Nanobody design against a viral A-type inclusion protein

The target is the viral A-type inclusion protein from a Flammeovirgaceae bacterium.

Target sequence, possibly a single domain: MMKLLRWSYLFLWIFLWGCAPTSGNETDLLYQEIMDAHDEVMPKMGKIRNLEKQFRSAALTSNNATELIRQADVLARANEAMMNWMRNFNSDFQGLDEEKKEYLLGQKKQVYQVKELMNSSILQSGELMGSAID

Starting nanobody, numbered sequentially along the chain: QVQLVESGGGSVQAGGSLRLSCAASGSTISDMYLGWYRQAPGKQRELVAAIDDKGKTGYADFVKGRFTISRDNAKNTVYLQMNSLKPEDTAVYYCKAILLFRRLRGEVYDYWGQGTQVTVSS

Co-folded model of the target and the binder:
Amino acid sequence: MMKLLRWSYLFLWIFLWGCAPTSGNETDLLYQEIMDAHDEVMPKMGKIRNLEKQFRSAALTSNNATELIRQADVLARANEAMMNWMRNFNSDFQGLDEEKKEYLLGQKKQVYQVKELMNSSILQSGELMGSAID
Amino acid sequence: QVQLVESGGGSVQAGGSLRLSCAASGSTISDMYLGWYRQAPGKQRELVAAIDDKGKTGYADFVKGRFTISRDNAKNTVYLQMNSLKPEDTAVYYCKAILLFRRLRGEVYDYWGQGTQVTVSS
Repeated sequence: MMKLLRWSYLFLWIFLWGCAPTSGNETDLLYQEIMDAHDEVMPKMGKIRNLEKQFRSAALTSNNATELIRQADVLARANEAMMNWMRNFNSDFQGLDEEKKEYLLGQKKQVYQVKELMNSSILQSGELMGSAID
Repeated sequence: QVQLVESGGGSVQAGGSLRLSCAASGSTISDMYLGWYRQAPGKQRELVAAIDDKGKTGYADFVKGRFTISRDNAKNTVYLQMNSLKPEDTAVYYCKAILLFRRLRGEVYDYWGQGTQVTVSS
């Protein structure tokens, strides 16, 4: 009784798990990761702008104006970082596969930094208000 | 380094008016948040009025339209016009400036004047 086909099938299955989904998908996955990060935090730009306005307005009637103004500037710079990243991101980057991969790796790093800046600005705002109330 | 010098304080009877001035030196005020604070004996320092770099103003509730903050960027000076003064307005009045240095990550510097005494007698 030949069991070589079963072992070959298991071996093939292990190799499939050991390989990335076809070599043409690596840059597609990087692009998806970049767009997932962008799409996660881009909708928060309106909230960040509204929080900035709230802190700037509160600073005009608060004894704690310095801290409120500092936080408003953090929020403004977070939105500016996203706007600047979107302005500079080339979704149509043309090049060899390795050149495109290097470009997308750099862009992934940048958009993750923007995501962290935006999310931390919102978290810090909630801590300063004593609650994360909308 | 920014220096702020208040003037225009003094004694006045209830219902009177005073105009406080705060002259800045060492930097222009055009990009600054500017405020007037007061401290009565035994009390904490409290905001009276503020004006931002865009000219938006805010007032403490006790002002009730009696005071007006303004800025003159050409003279590098911020003002507090105080009308309908009450004995409760007796305090030392301080000018504050907030400067944001954007070259460093969100560094914010506070500058205070020496204060000017306002005394309102009944």

All structures and changes in binding are computational predictions, and none is confirmed by experiment.

Candidate 1. The binder mutations are Tyr33 to Gly (CDR1), Ala50 to Val and Tyr59 to Arg (CDR2), and Gly106 to Ser (CDR3). Predicted affinity is far lower than for the starting design, and no reliable complex emerges. Tyr33 originally rests against target Ala59, Leu60, Ala65 and Ile69, and Ala50 also meets Leu60. Glycine probably uncovers this hydrophobic patch, though the other mutations may contribute.

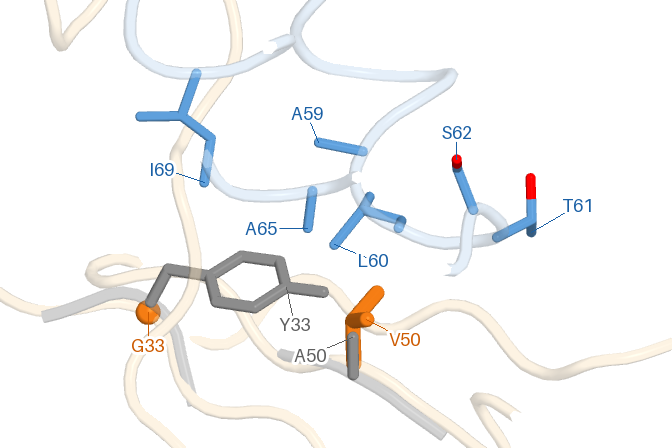
Tyr33 to Gly and Ala50 to Val are overlaid on the earlier pose, with old side chains gray, new ones orange, and target residues, including Ala59, Leu60 and Ile69, blue. Each close-up shows one of several predicted models, with close polar atoms joined by dashes; the discussion ignores those that don't recur across predictions.

Candidate 2. Tyr33 to Leu comes with Leu100 to Lys, Arg102 to Gly and Asp110 to Leu in CDR3. The candidate greatly underperforms the start in silico, and its placement is uncertain. Leucine can reproduce neither the flat ring of Tyr33 nor the hydrogen bond from Asp110 to target Thr66, and either loss could matter.

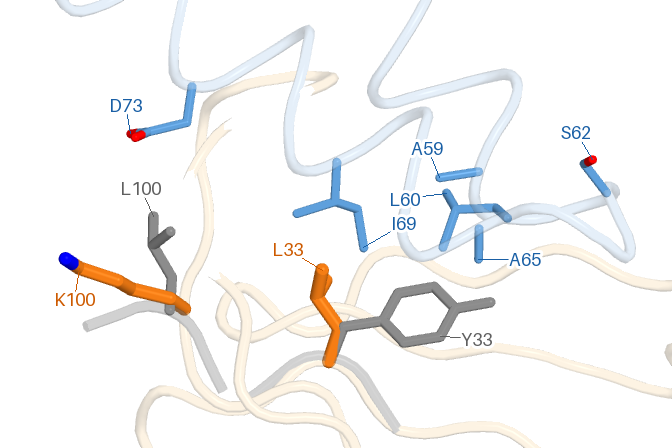
Tyr33 to Leu and Leu100 to Lys are overlaid on the earlier pose near target Leu60, Ile69 and Asp73.

Candidate 3. Lys56 to Trp and Tyr59 to Ser in CDR2, with Ile98 to Gln and Arg102 to Tyr in CDR3, are predicted to be strongly deleterious. No dependable pose results. Of the original residues, only Ile98 has substantial contacts, with target Ala65, Thr66 and Ile69. A polar amide may suit that largely nonpolar surface poorly.

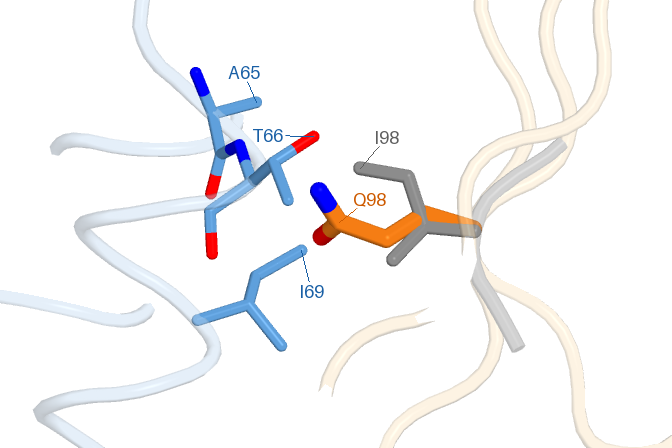
Ile98 to Gln is superimposed on the earlier pose beside target Ala65, Thr66 and Ile69.

Candidate 4. Thr28 to Ser and Tyr33 to Phe, both in CDR1, are computed to be highly unfavorable. Phenylalanine keeps the ring but lacks the hydroxyl that hydrogen-bonds to the backbone of target Ala59, while Thr28 has no stable contact to lose. Without a trustworthy new pose, neither mutation can be singled out.

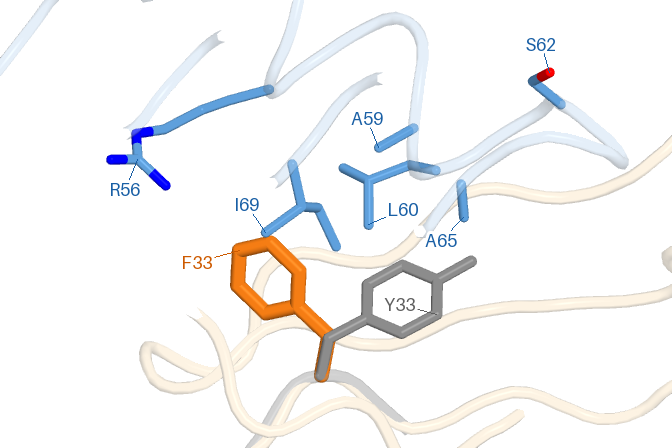
Tyr33 to Phe is placed on the earlier pose among target Ala59, Leu60, Ala65 and Ile69.

Candidate 5. With Tyr33 to Thr and, in CDR2, Gly58 to Val, the nanobody is predicted to bind far worse. It cannot be placed reliably. Threonine is probably too short to cover the tyrosine's patch, and valine adds bulk where Gly58 skims target Leu60 and Thr61.

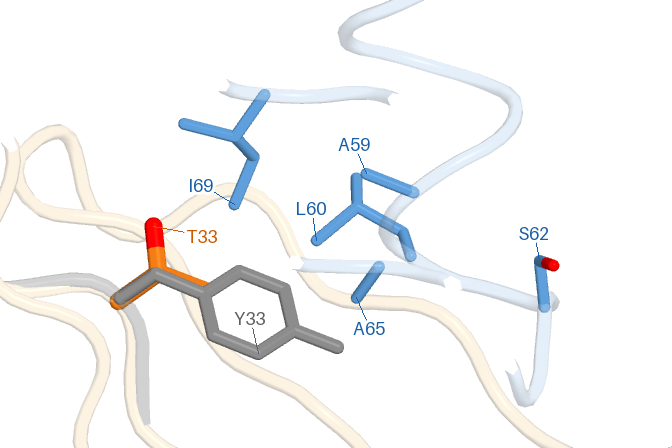
Tyr33 to Thr is overlaid on the earlier pose near target Ala59, Leu60 and Ile69.

Candidate 6. Gly58 to Asn and Ile98 to Val lower predicted affinity sharply, leaving the binding mode unresolved. Valine shortens the side chain facing target Ala65, Thr66 and Ile69, which may loosen the fit. Replacing the flexible glycine could also strain CDR2.

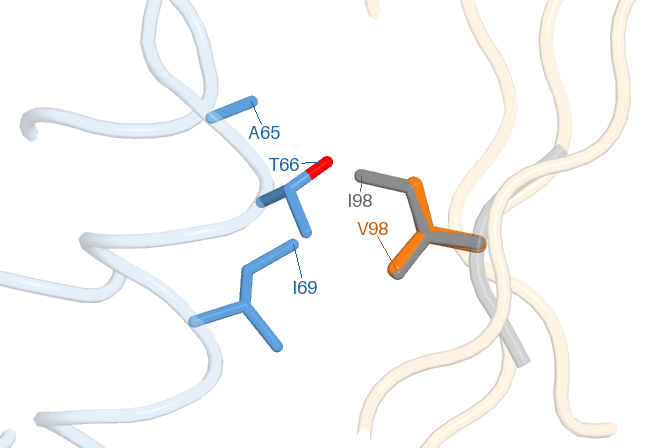
Ile98 to Val is set on the earlier pose beside target Ala65, Thr66 and Ile69.

Candidate 7. Lys56 to Phe, Thr57 to Met and Gly58 to Gln in CDR2 accompany Leu100 to Ala. The combination underperforms heavily in silico, with no convincing pose. The original CDR2 residues only graze the target around Leu60, so their contacts explain little. Alanine also removes most of the side chain that meets target Asp73.

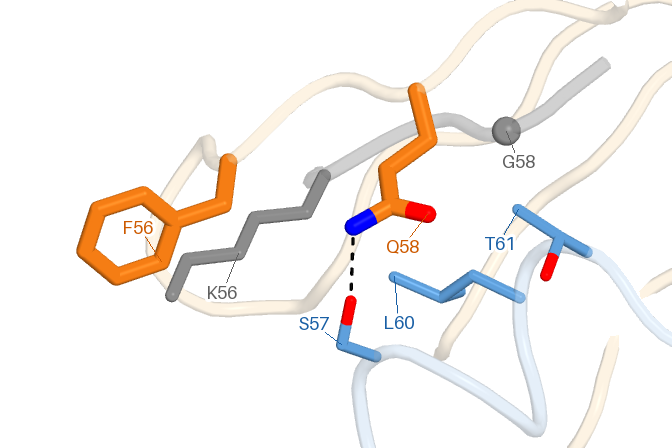
Gly58 to Gln and Lys56 to Phe appear with target Ser57, Leu60 and Thr61.

Candidate 8. Lys56 to Val, Thr57 to Ser, Gly58 to Lys and, in CDR3, Arg105 to Asp are predicted to be very deleterious. The new pose is uncertain, and the old contacts, with target Leu60, Thr61 and Arg77, are too faint to explain this. Loss of Gly58 is a recurring suspect. The start remains the best design so far.

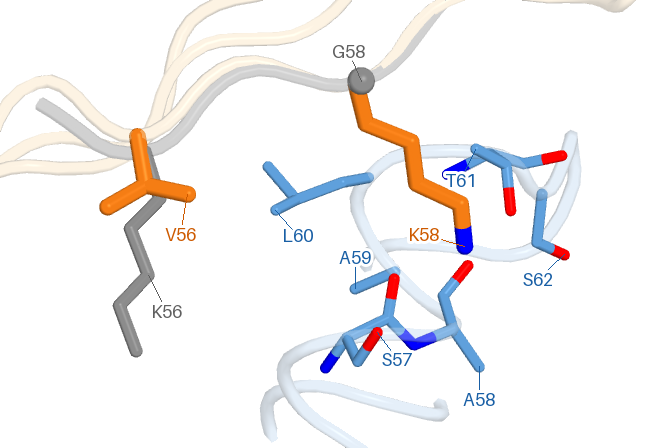
Gly58 to Lys and Lys56 to Val are overlaid on the earlier pose near target Leu60 and Thr61.

Candidate 9. Tyr33 to Phe is paired with Lys54 to Arg in CDR2. This candidate outperforms the start in silico, and both mutations carry forward. Phe33 loses the hydrogen bond to target Ala59 but still covers the hydrophobic patch. Lys54 has no lasting contact, whereas Arg54 lies against target Arg56 despite their like charges, and binder Asp53 gains a salt bridge to that same arginine. Given candidate 4, the benefit plausibly comes from these CDR2 contacts, though Arg54 is not tested alone.

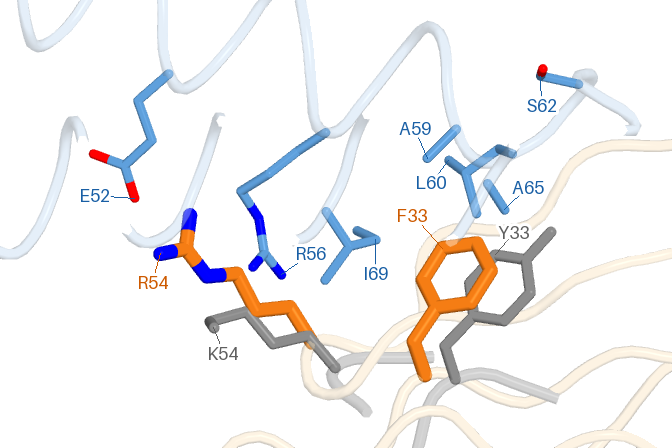
Tyr33 to Phe and Lys54 to Arg appear with target Glu52, Arg56, Ala59 and Leu60.

Candidate 10. Arg54 to Val and Lys56 to Ile, with Leu99 to Arg and Leu100 to Ile in CDR3, are predicted to be roughly neutral. Val54 loses target Arg56, and Arg99, like Leu99, has no regular partner. However, Ile56 settles against target Leu60, Ile100 reaches target Ile69 as well as Asp73, and framework Leu47 adds packing with target Asn63. Gains and losses may cancel, and candidate 9 remains the best design so far.

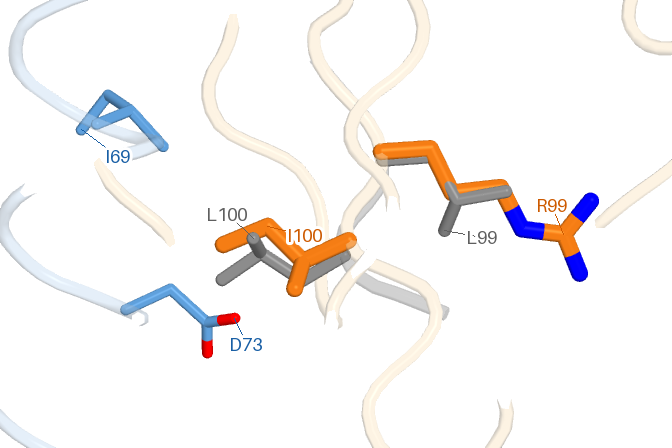
Leu100 to Ile and Leu99 to Arg are shown with target Ile69 and Asp73.

Candidate 11. After Phe33 to Val and Arg54 to Lys, predicted affinity is far lower, and no credible complex forms. Restoring lysine removes the arginine that meets target Arg56 and leaves Val33 as the only difference from the start. The lost pose therefore suggests that a small hydrophobic side chain cannot replace the ring spanning target Ala59, Leu60, Ala65 and Ile69.

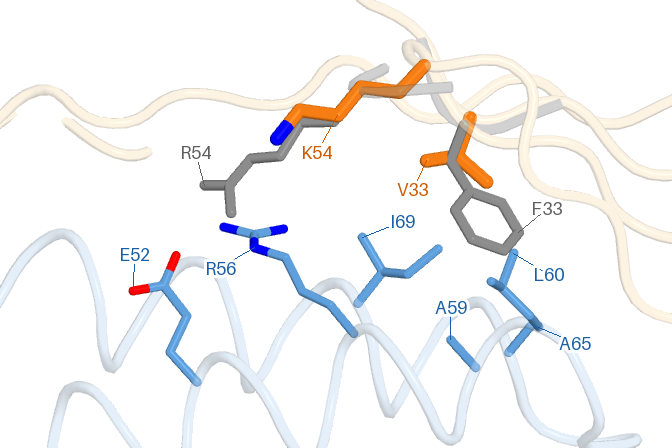
Phe33 to Val and Arg54 to Lys are shown with target Arg56, Leu60 and Ile69.

Candidate 12. Asp52 to Thr, Arg54 to Val and Lys56 to Ile in CDR2, plus Val108 to Asp in CDR3, are computed to be strongly unfavorable. Target Arg56 loses its salt bridges with binder Asp52 and Asp53 and its contact with Arg54. Asp108 lets go of target Arg70, and binder Leu100 leaves target Asp73. New contacts from binder Thr52 and Tyr109, to target Leu60 and Arg70 respectively, apparently do not compensate. Candidate 10 tolerates Val54 and Ile56, so suspicion falls on Thr52 and Asp108.

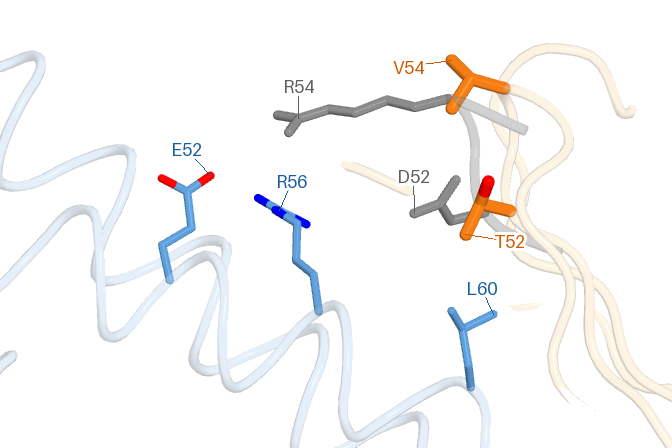
Asp52 to Thr and Arg54 to Val appear beside target Glu52, Arg56 and Leu60.

Candidate 13. CDR3 receives Leu100 to Ile, Arg105 to Gly, Val108 to Ala and Asp110 to Glu. The nanobody is predicted to bind better than candidate 9, and all four mutations carry forward. Ile100 contacts target Ile69 and Arg70 in addition to Asp73. Ala108 still meets target Arg70, Glu110 keeps the hydrogen bond to target Thr66, and position 105 still only brushes target Arg77. The unchanged binder Arg102 now lies along target Asp73 and Arg77 and forms a salt bridge with Glu80, perhaps because smaller neighbors let the loop resettle. This seems to outweigh the lost links from binder Asp53, Lys96 and Ile98 to target Arg56, Thr66 and Ile69, respectively.

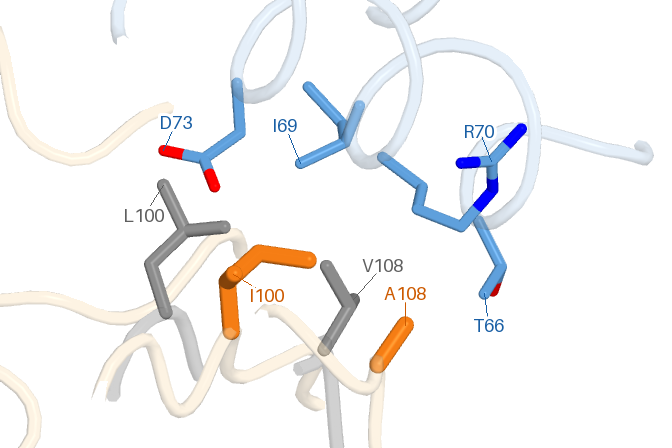
Leu100 to Ile and Val108 to Ala appear with target Thr66, Ile69, Arg70 and Asp73.

Candidate 14. Ala50 to Gly and Asp52 to Asn in CDR2 join Lys96 to Asn and Gly105 to Ala in CDR3. Predicted affinity falls far below that of candidate 13, with no secure pose. Ala50 and Asp52 both lean on target Leu60 beforehand, while the other two make only glancing contact. Disturbing the fit around Leu60 is one possible cause.

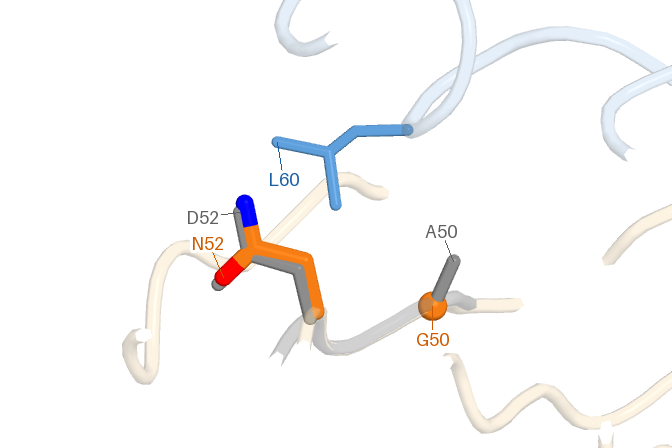
Asp52 to Asn and Ala50 to Gly are overlaid on the earlier pose beside target Leu60.

Candidate 15. Phe33 to Tyr, Gly58 to Asn, Ile100 to Leu and Glu110 to Asp together underperform candidate 13 by a wide margin in silico. Tyr33 and Asn58 hydrogen-bond to the target backbone at Ala59 and Leu60, and binder Lys56 and Ile98 gain contact with target Leu60 and Ile69, respectively. Meanwhile, Leu100 loses target Arg70, binder Arg102 leaves target Arg77, and Asp110 retains only its hydrogen bond to target Thr66. Looser CDR3 packing may matter, but the contacts do not clearly explain so large a drop.

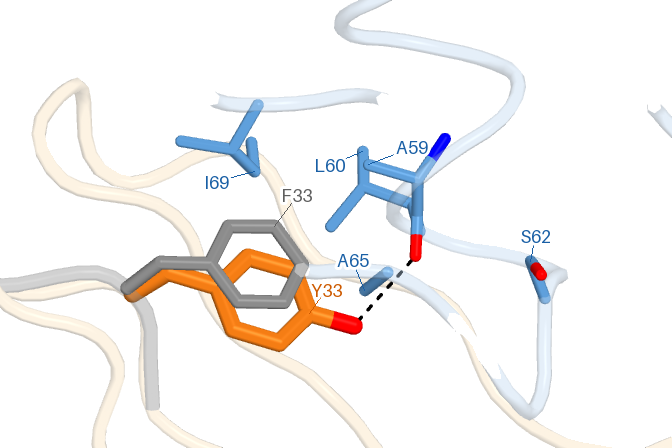
Phe33 to Tyr is shown among target Ala59, Leu60, Ala65 and Ile69.

Candidate 16. Arg54 to Ile, Gly58 to Ala, Ile98 to Thr and Gly105 to Leu are predicted to be severely deleterious, and the complex is poorly defined. Isoleucine cannot form the salt bridge that Arg54 makes with target Glu52 in the best design so far. Threonine puts a smaller, polar group against target Ala65 and Thr66, and two flexible glycines disappear. Any of these could contribute.

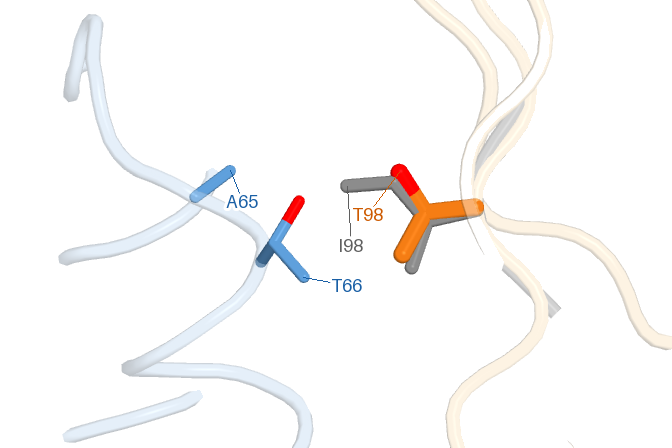
Ile98 to Thr is superimposed on the earlier pose near target Ala65 and Thr66.

The best design overall is candidate 13, which has a confidently modelled interface and is predicted to bind far better than the start. It carries Tyr33 to Phe, Lys54 to Arg, Leu100 to Ile, Arg105 to Gly, Val108 to Ala and Asp110 to Glu.

Final sequence: QVQLVESGGGSVQAGGSLRLSCAASGSTISDMFLGWYRQAPGKQRELVAAIDDRGKTGYADFVKGRFTISRDNAKNTVYLQMNSLKPEDTAVYYCKAILIFRRLGGEAYEYWGQGTQVTVSS

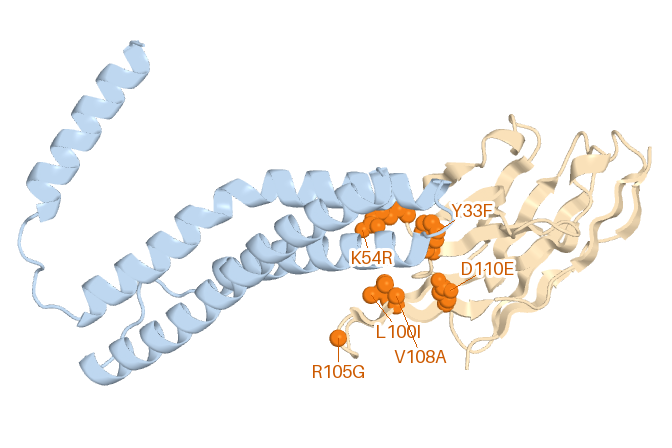
The final complex shows the target in pale blue, the binder in pale orange, and side chains that differ from the start as orange spheres.

The predictions favor an aromatic ring at binder position 33 over target Ala59, Leu60, Ala65 and Ile69. Around it, binder Ala50 and Asp52 meet target Leu60, hydrophobic Ile98 meets target Ala65 and Thr66, and framework Tyr37 and Leu47 hold the target loop at Asn63. In CDR3 they favor branched Ile100 against target Ile69, Arg70 and Asp73, a small nonpolar residue at 108 beside target Arg70, and an acidic residue at 110 to hydrogen-bond with target Thr66. Arginines suit the charged flanks, where binder Arg54 pairs with target Glu52, and binder Arg102 with target Asp73 and Glu80.

The predictions disfavor nonaromatic residues at binder position 33, smaller or polar residues at 98, an acid at 108, and replacement of Asp52 or Gly58. These preferences come from combined mutations, so each remains an inference.